# Mutations at a nanobody's interface with RecX

The starting design is a nanobody against the regulatory protein RecX from Pseudomonadota, with both chains numbered sequentially as shown.

Target sequence: MNLLARREHSRWELLRKLRRRFSDDQLLATELQRLTNENLQSDERYAQSYAWQRSGRGYGPLRVRQEMRERGLSDSEIASAFDNVELDWFALATEAFHKKFGDPAPVDLKEKARRIRFMQYRGFSAEHYQHLVDD

Starting nanobody: QVQLQESGGGLVQAGGSLRLSCAASGRTSSINAMGWFRQAPGTEREFVAAIQWSVRSTYYADSVKGRFTISIDKAKNTVYLQMNSLKPEDTAVYYCAADLEDSDDLAFSYWGQGTQVTVSS

The two are predicted to dock like this:
Amino acid sequence: MNLLARREHSRWELLRKLRRRFSDDQLLATELQRLTNENLQSDERYAQSYAWQRSGRGYGPLRVRQEMRERGLSDSEIASAFDNVELDWFALATEAFHKKFGDPAPVDLKEKARRIRFMQYRGFSAEHYQHLVDD
Amino acid sequence: QVQLQESGGGLVQAGGSLRLSCAASGRTSSINAMGWFRQAPGTEREFVAAIQWSVRSTYYADSVKGRFTISIDKAKNTVYLQMNSLKPEDTAVYYCAADLEDSDDLAFSYWGQGTQVTVSS
């Protein structure tokens, strides 16, 4: 219960964290079902909150989608979350770029490639950041 | 370290409005997001609304969408919650929270003391 007081959890995350308290598999399954039935747990709400909060930390949609898959969310849950949480990926990419590099300026080809690699590592697609690296 | 101080709670009639404030102090340059949670007696604390510090993207619980508006004033390091069309079920202690962590847990780690909101019928 206290786990859900601070943020949403996926069913997978709750299973992992509750294992410490409920070593019996049957008791663990019962507790997970109770939380879902009481609407305290929802993978849909988890997906939306994950996308929103992770993007606020400077990560782009490609990385956030991959992280959500690794946490057991289905492709349909991920797509629905992105449809329901209206994120301005252009603004988020610009903020991530400015935090790392400052204002855009012409740079040599080696530095331009380094900047592109950073934006790709953060999970932004070229359409979100190309205006920050074009001459 | 971030310290959070809420204000603006009180008693209001159903259908009325209140505006909550939360001033942040300390290491405020590290804030990724701020938000509001609430807890009524005998219930678990629940999410209400949050806002990304940098680009001001907002996120609301379904129960408050269209009635509550979260906003920030970066110059004052303050987050606000404008609560309109209040209902008795909105009665709770409202907590300000801040996200400064970069862990995959994504929990809000810093909390205020809370401010009471009471909505009478």

The binder sits on a largely helical surface. Its Ala33, Ala50, Gln52, Ser57 and Tyr59 gather around target Trp52. In CDR3, Asp99 forms a salt bridge with target Arg57, while residues 105 to 108 lie beside target Arg6, Arg7 and Gln53. All structures and binding changes described here are computed, not measured in the lab.

## Y59G/D99N/S109T

Against the starting design, Y59G/D99N/S109T lowers predicted affinity. Gly59 gives up the tyrosine's packing on target Gln48, Ser49 and Trp52, and neutral Asn99 loses the salt bridge to target Arg57. Position 109 had little contact to lose, and the whole pose shifts. The missing ring and charge are both plausible causes.

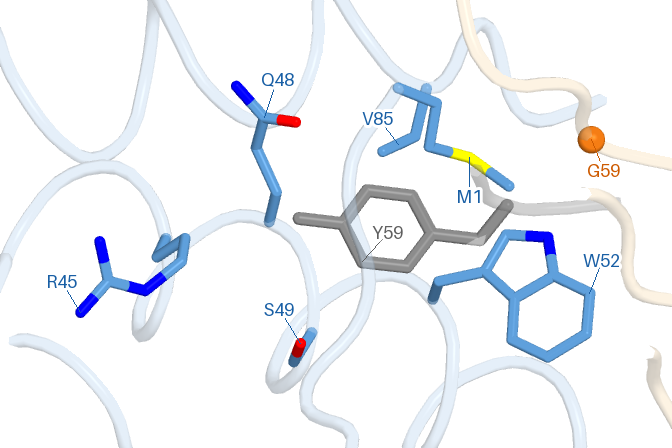
Y59G near target Gln48, Ser49 and Trp52, with the old side chain gray, the new one orange and target residues blue. These views use one predicted model apiece and draw its polar contacts as dashes; the discussion ignores those that don't recur across predictions.

## T58V

With T58V, the modelled association seems to hold. Threonine and the similarly shaped valine both only graze target Trp52, so the hydroxyl appears to contribute little.

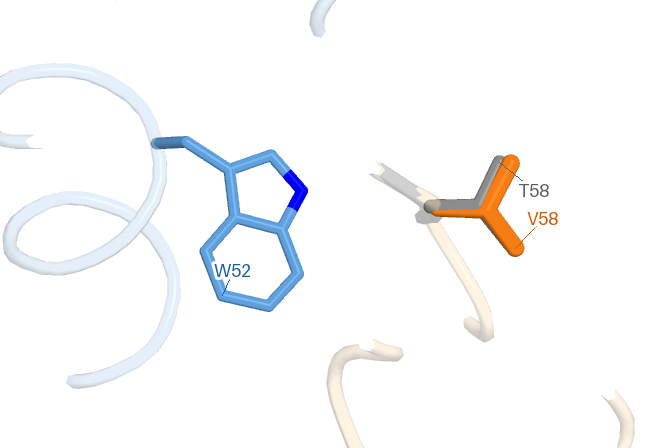
T58V beside target Trp52.

## L106E

Carrying L106E, the binder is expected to attach about as firmly. Leucine's packing on target Tyr50, Gln53, Arg54 and Arg57 gives way to a salt bridge with target Arg71, while binder Asp105 loses its bridge to target Arg7. Gains and losses may cancel on this basic patch.

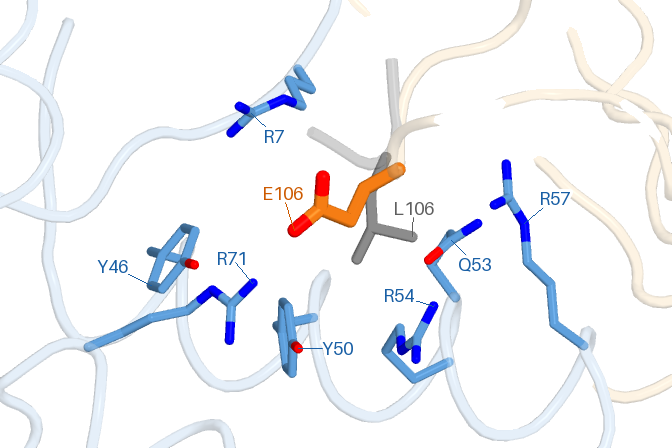
L106E with target Tyr50, Gln53, Arg54, Arg57 and Arg71.

## S54T

S54T keeps predicted affinity near baseline. Both side chains rest against target Glu95, and the extra methyl finds no new partner.

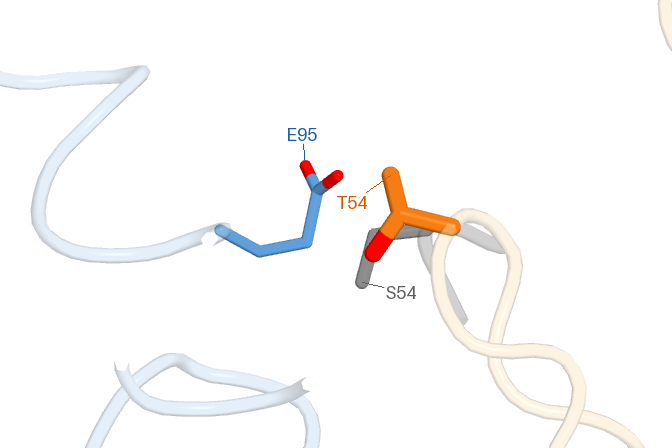
S54T beside target Glu95.

## I51T/L106R/F108Y

With I51T/L106R/F108Y, the modelled association seems to deteriorate. Arg106 loses the leucine's packing, Tyr108 loses a backbone hydrogen bond to target Arg6, and position 51 stays peripheral. Since glutamate is tolerated at 106, positive charge among the target's arginines is a likelier problem than lost packing alone, though no mutation is isolated.

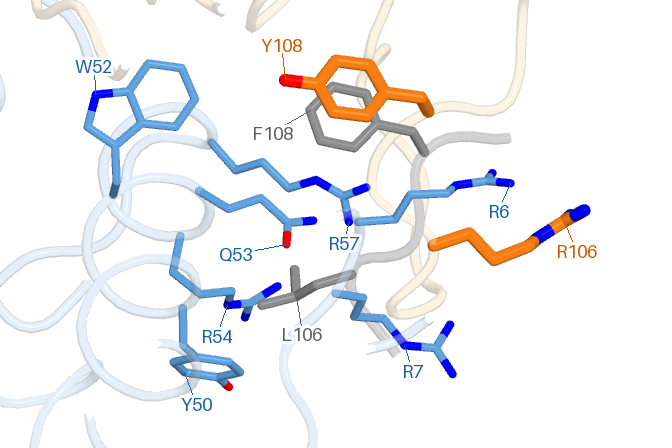
L106R and F108Y with target Arg6, Trp52, Arg54 and Arg57.

## S57T

Carrying S57T, the binder is predicted to attach more firmly, making this the best design so far. Serine hydrogen-bonds to target Trp52; threonine does so through its backbone and also packs against target Leu87. The added methyl may fill a small hydrophobic gap.

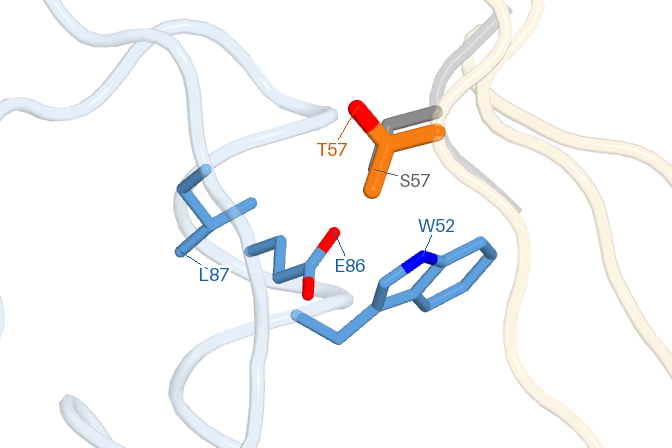
S57T with target Trp52, Glu86 and Leu87.

## A107G

Relative to the S57T design, A107G leaves predicted affinity about level. Alanine's packing on target Arg6 disappears, and Gly107 takes over a backbone hydrogen bond to target Gln53 from binder Leu106, apparently an even trade.

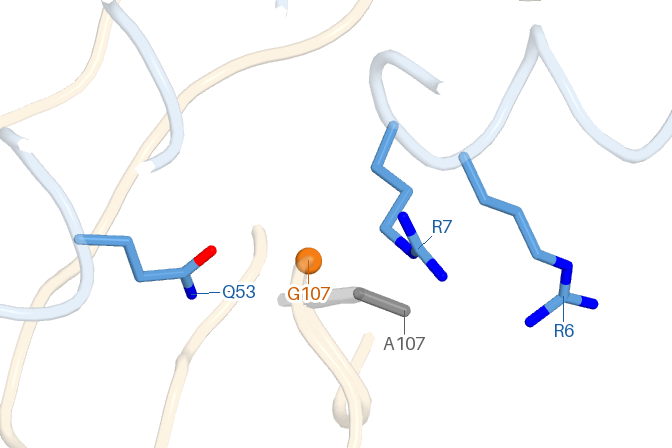
A107G with target Arg6, Arg7 and Gln53.

## S29D/A50G

With S29D/A50G, the modelled association seems to improve, and both mutations are carried forward. Position 29 has no stable target contact before or after, and Gly50 largely gives up alanine's packing on target Trp52. Elsewhere, binder Ser54 gains a hydrogen bond to target Glu95, and the backbone of binder Asp102 gains one to target Arg54. The loops may settle better, but the mutated residues' own contacts do not explain the gain.

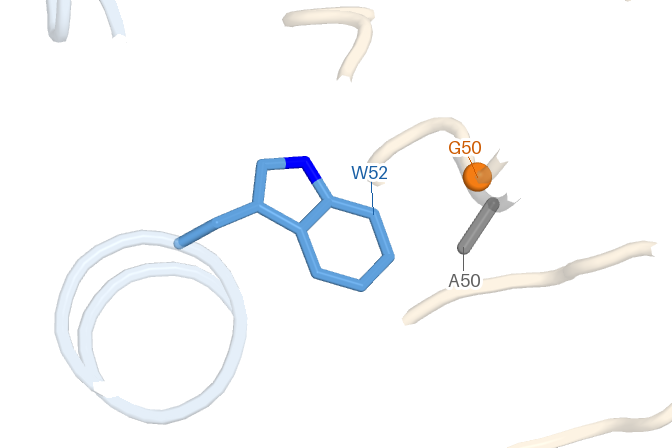
A50G beside target Trp52.

## Y59F

Carrying Y59F, the binder is expected to attach as firmly as the best design so far. Phenylalanine keeps the packing on target Gln48, Ser49 and Trp52 and adds target Val85. The tyrosine's hydrogen bond to target Gln48 is already absent in this background, so its hydroxyl seems dispensable.

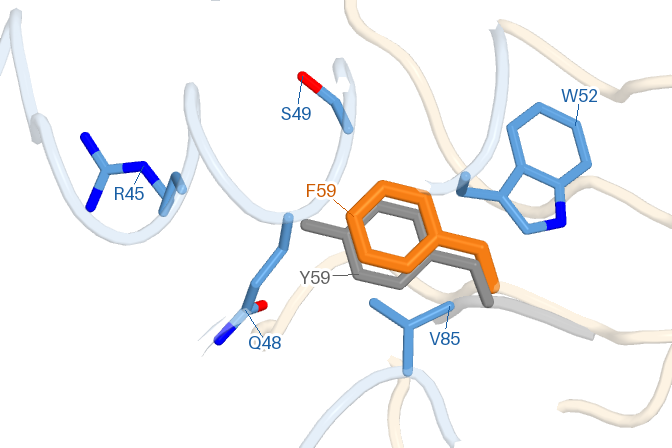
Y59F with target Gln48, Ser49, Trp52 and Val85.

## T58R

T58R keeps predicted affinity at about the same level. Like threonine and valine, arginine merely brushes target Trp52, suggesting that this side chain lies mostly outside the interface.

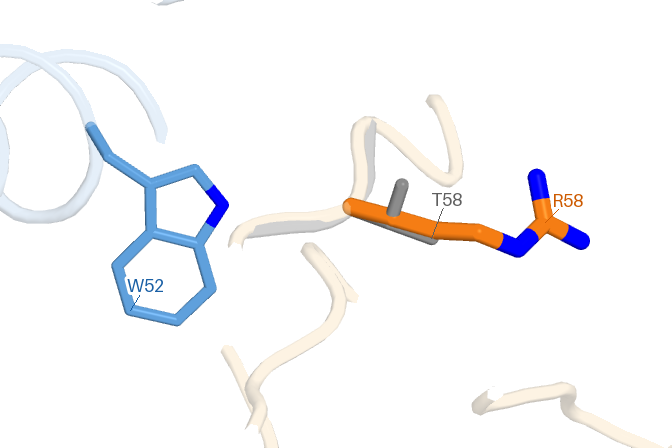
T58R beside target Trp52.

## I51W/T57Y/S103Y

With I51W/T57Y/S103Y, the modelled association seems to deteriorate sharply. Beforehand, Ile51 is peripheral, Thr57 bonds through its backbone to target Trp52, and Ser103 does likewise to target Arg54 and Arg57. The variant cannot be placed reliably, so its contacts are unknown. The bulky aromatics may crowd the interface or distort the loops.

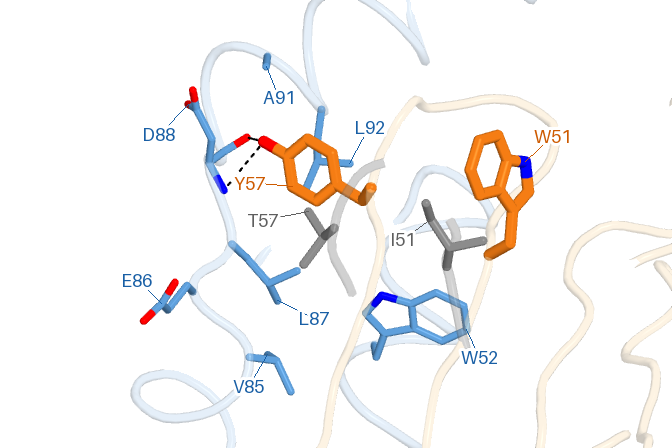
T57Y and I51W with target Trp52, Val85, Leu87 and Leu92.

## A107S/F108I

Carrying A107S/F108I, the binder is predicted to attach far less firmly, again with no dependable pose. In the best design so far, Ala107 makes only glancing contacts, while Phe108 packs on target Trp52 and Gln53. Replacing that flat ring with a branched side chain is the likelier cause, although serine's part is not tested separately.

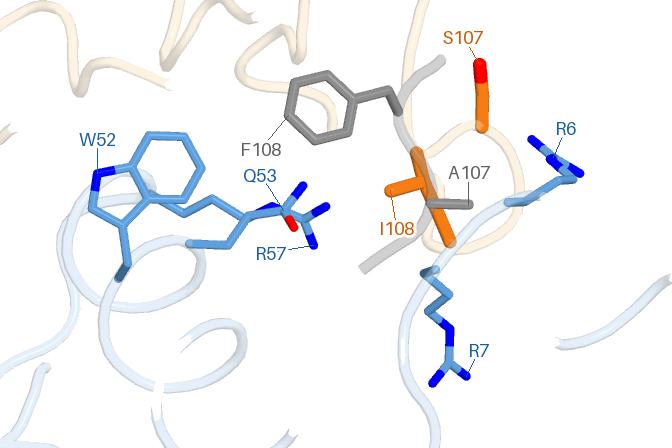
F108I and A107S, laid onto the earlier design's pose, with target Arg6, Trp52, Gln53 and Arg57.

## D102Q

D102Q leaves predicted affinity essentially unchanged. Glutamine loses the aspartate's hydrogen bonding to target Tyr59 but keeps the backbone bond to target Arg54, so a negative charge seems unnecessary here.

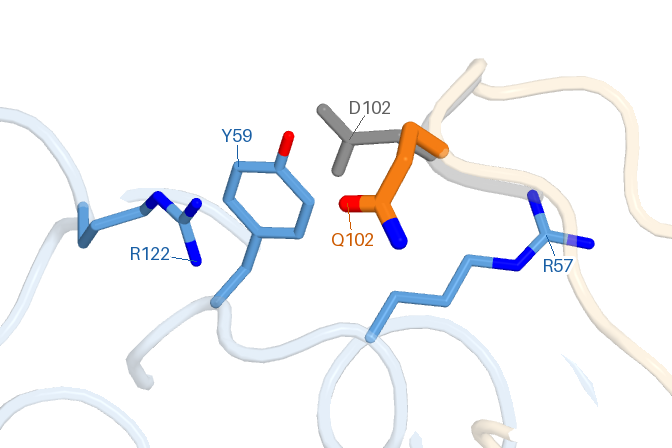
D102Q with target Arg57, Tyr59 and Arg122.

## N32A/Q52H/Y59F

With N32A/Q52H/Y59F, the modelled association seems to improve, and this becomes the best design so far. Ala32 packs on target Arg57 as asparagine did, and Phe59 again reaches target Val85. His52 keeps glutamine's hydrogen bond to the target Trp52 backbone, trades the bond to target Ser55 for packing, and adds bonds to the Trp52 side chain and target Gly56 backbone. Because Y59F alone is neutral, this polar ring is an attractive explanation, but it is not separated from N32A.

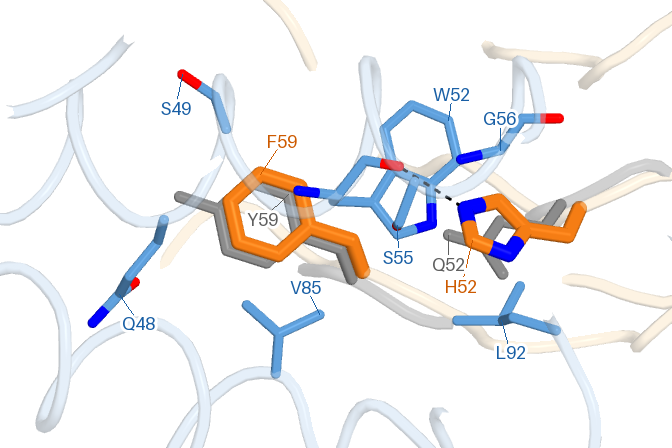
Q52H and Y59F with target Trp52, Ser55, Gly56 and Val85.

## I31V

Carrying I31V, the binder is expected to attach with similar firmness. Both residues make only marginal contact with target Lys99, so shortening the side chain probably costs little.

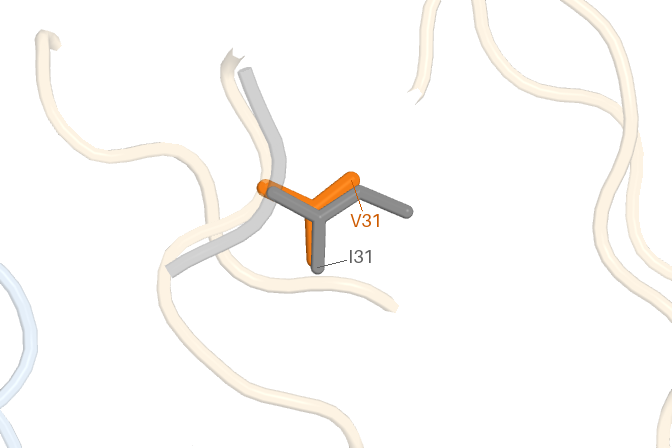
I31V, with no target residue close enough to be drawn.

## H52L/T57I

Against the best design so far, H52L/T57I greatly lowers predicted affinity. Leu52 still packs on target Trp52 and Gly56 but cannot make histidine's hydrogen bonds. Ile57 keeps its backbone bond to target Trp52 and contacts target Leu87, while binder Ser54 loses its bond to target Glu95. Lost polarity at 52 probably matters, though the larger residue at 57 may contribute.

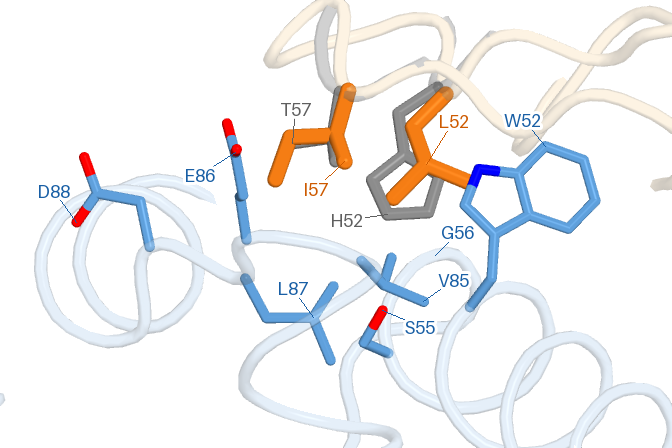
H52L and T57I with target Trp52, Ser55, Gly56 and Leu87.

## What RecX wants from a binder

The best design overall carries S29D/N32A/A50G/Q52H/S57T/Y59F. It has a confidently modelled interface and is predicted to bind far better than the start.

Final nanobody: QVQLQESGGGLVQAGGSLRLSCAASGRTDSIAAMGWFRQAPGTEREFVAGIHWSVRTTFYADSVKGRFTISIDKAKNTVYLQMNSLKPEDTAVYYCAADLEDSDDLAFSYWGQGTQVTVSS

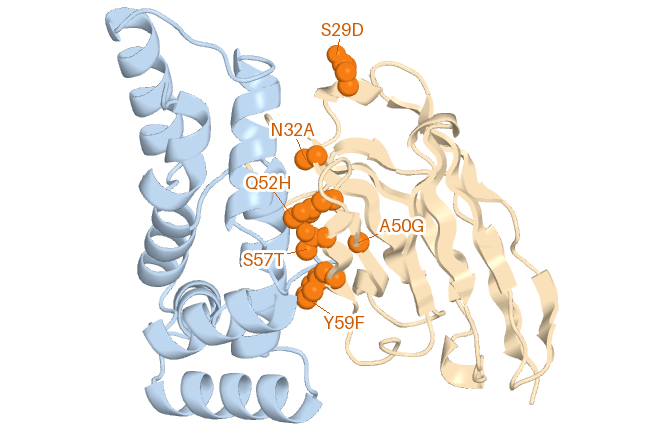
The final complex, with the target pale blue, the binder pale orange and side chains that differ from the start as orange spheres.

The predictions favor a binder that surrounds target Trp52. That means a side chain at binder position 52 that both packs and hydrogen-bonds, as histidine does, threonine at 57, and aromatic rings at 59 and 108. Threonine is the only gain shown by a single mutation. Around this core, the favored design pairs binder Asp99 with target Arg57, Glu101 with target Lys99, and Glu44 with target Arg7, while its framework packs on the target's N-terminus.

Binder positions 31, 54, 58, 102 and 107 tolerate the single changes tried, and 106 accepts glutamate. The predictions argue against removing the rings at 59 or 108, neutralizing Asp99, placing arginine at 106, making 52 and 57 purely hydrophobic, or adding bulky aromatics at 51, 57 and 103. Each of those cautions comes from combined mutations, so the individual costs remain uncertain.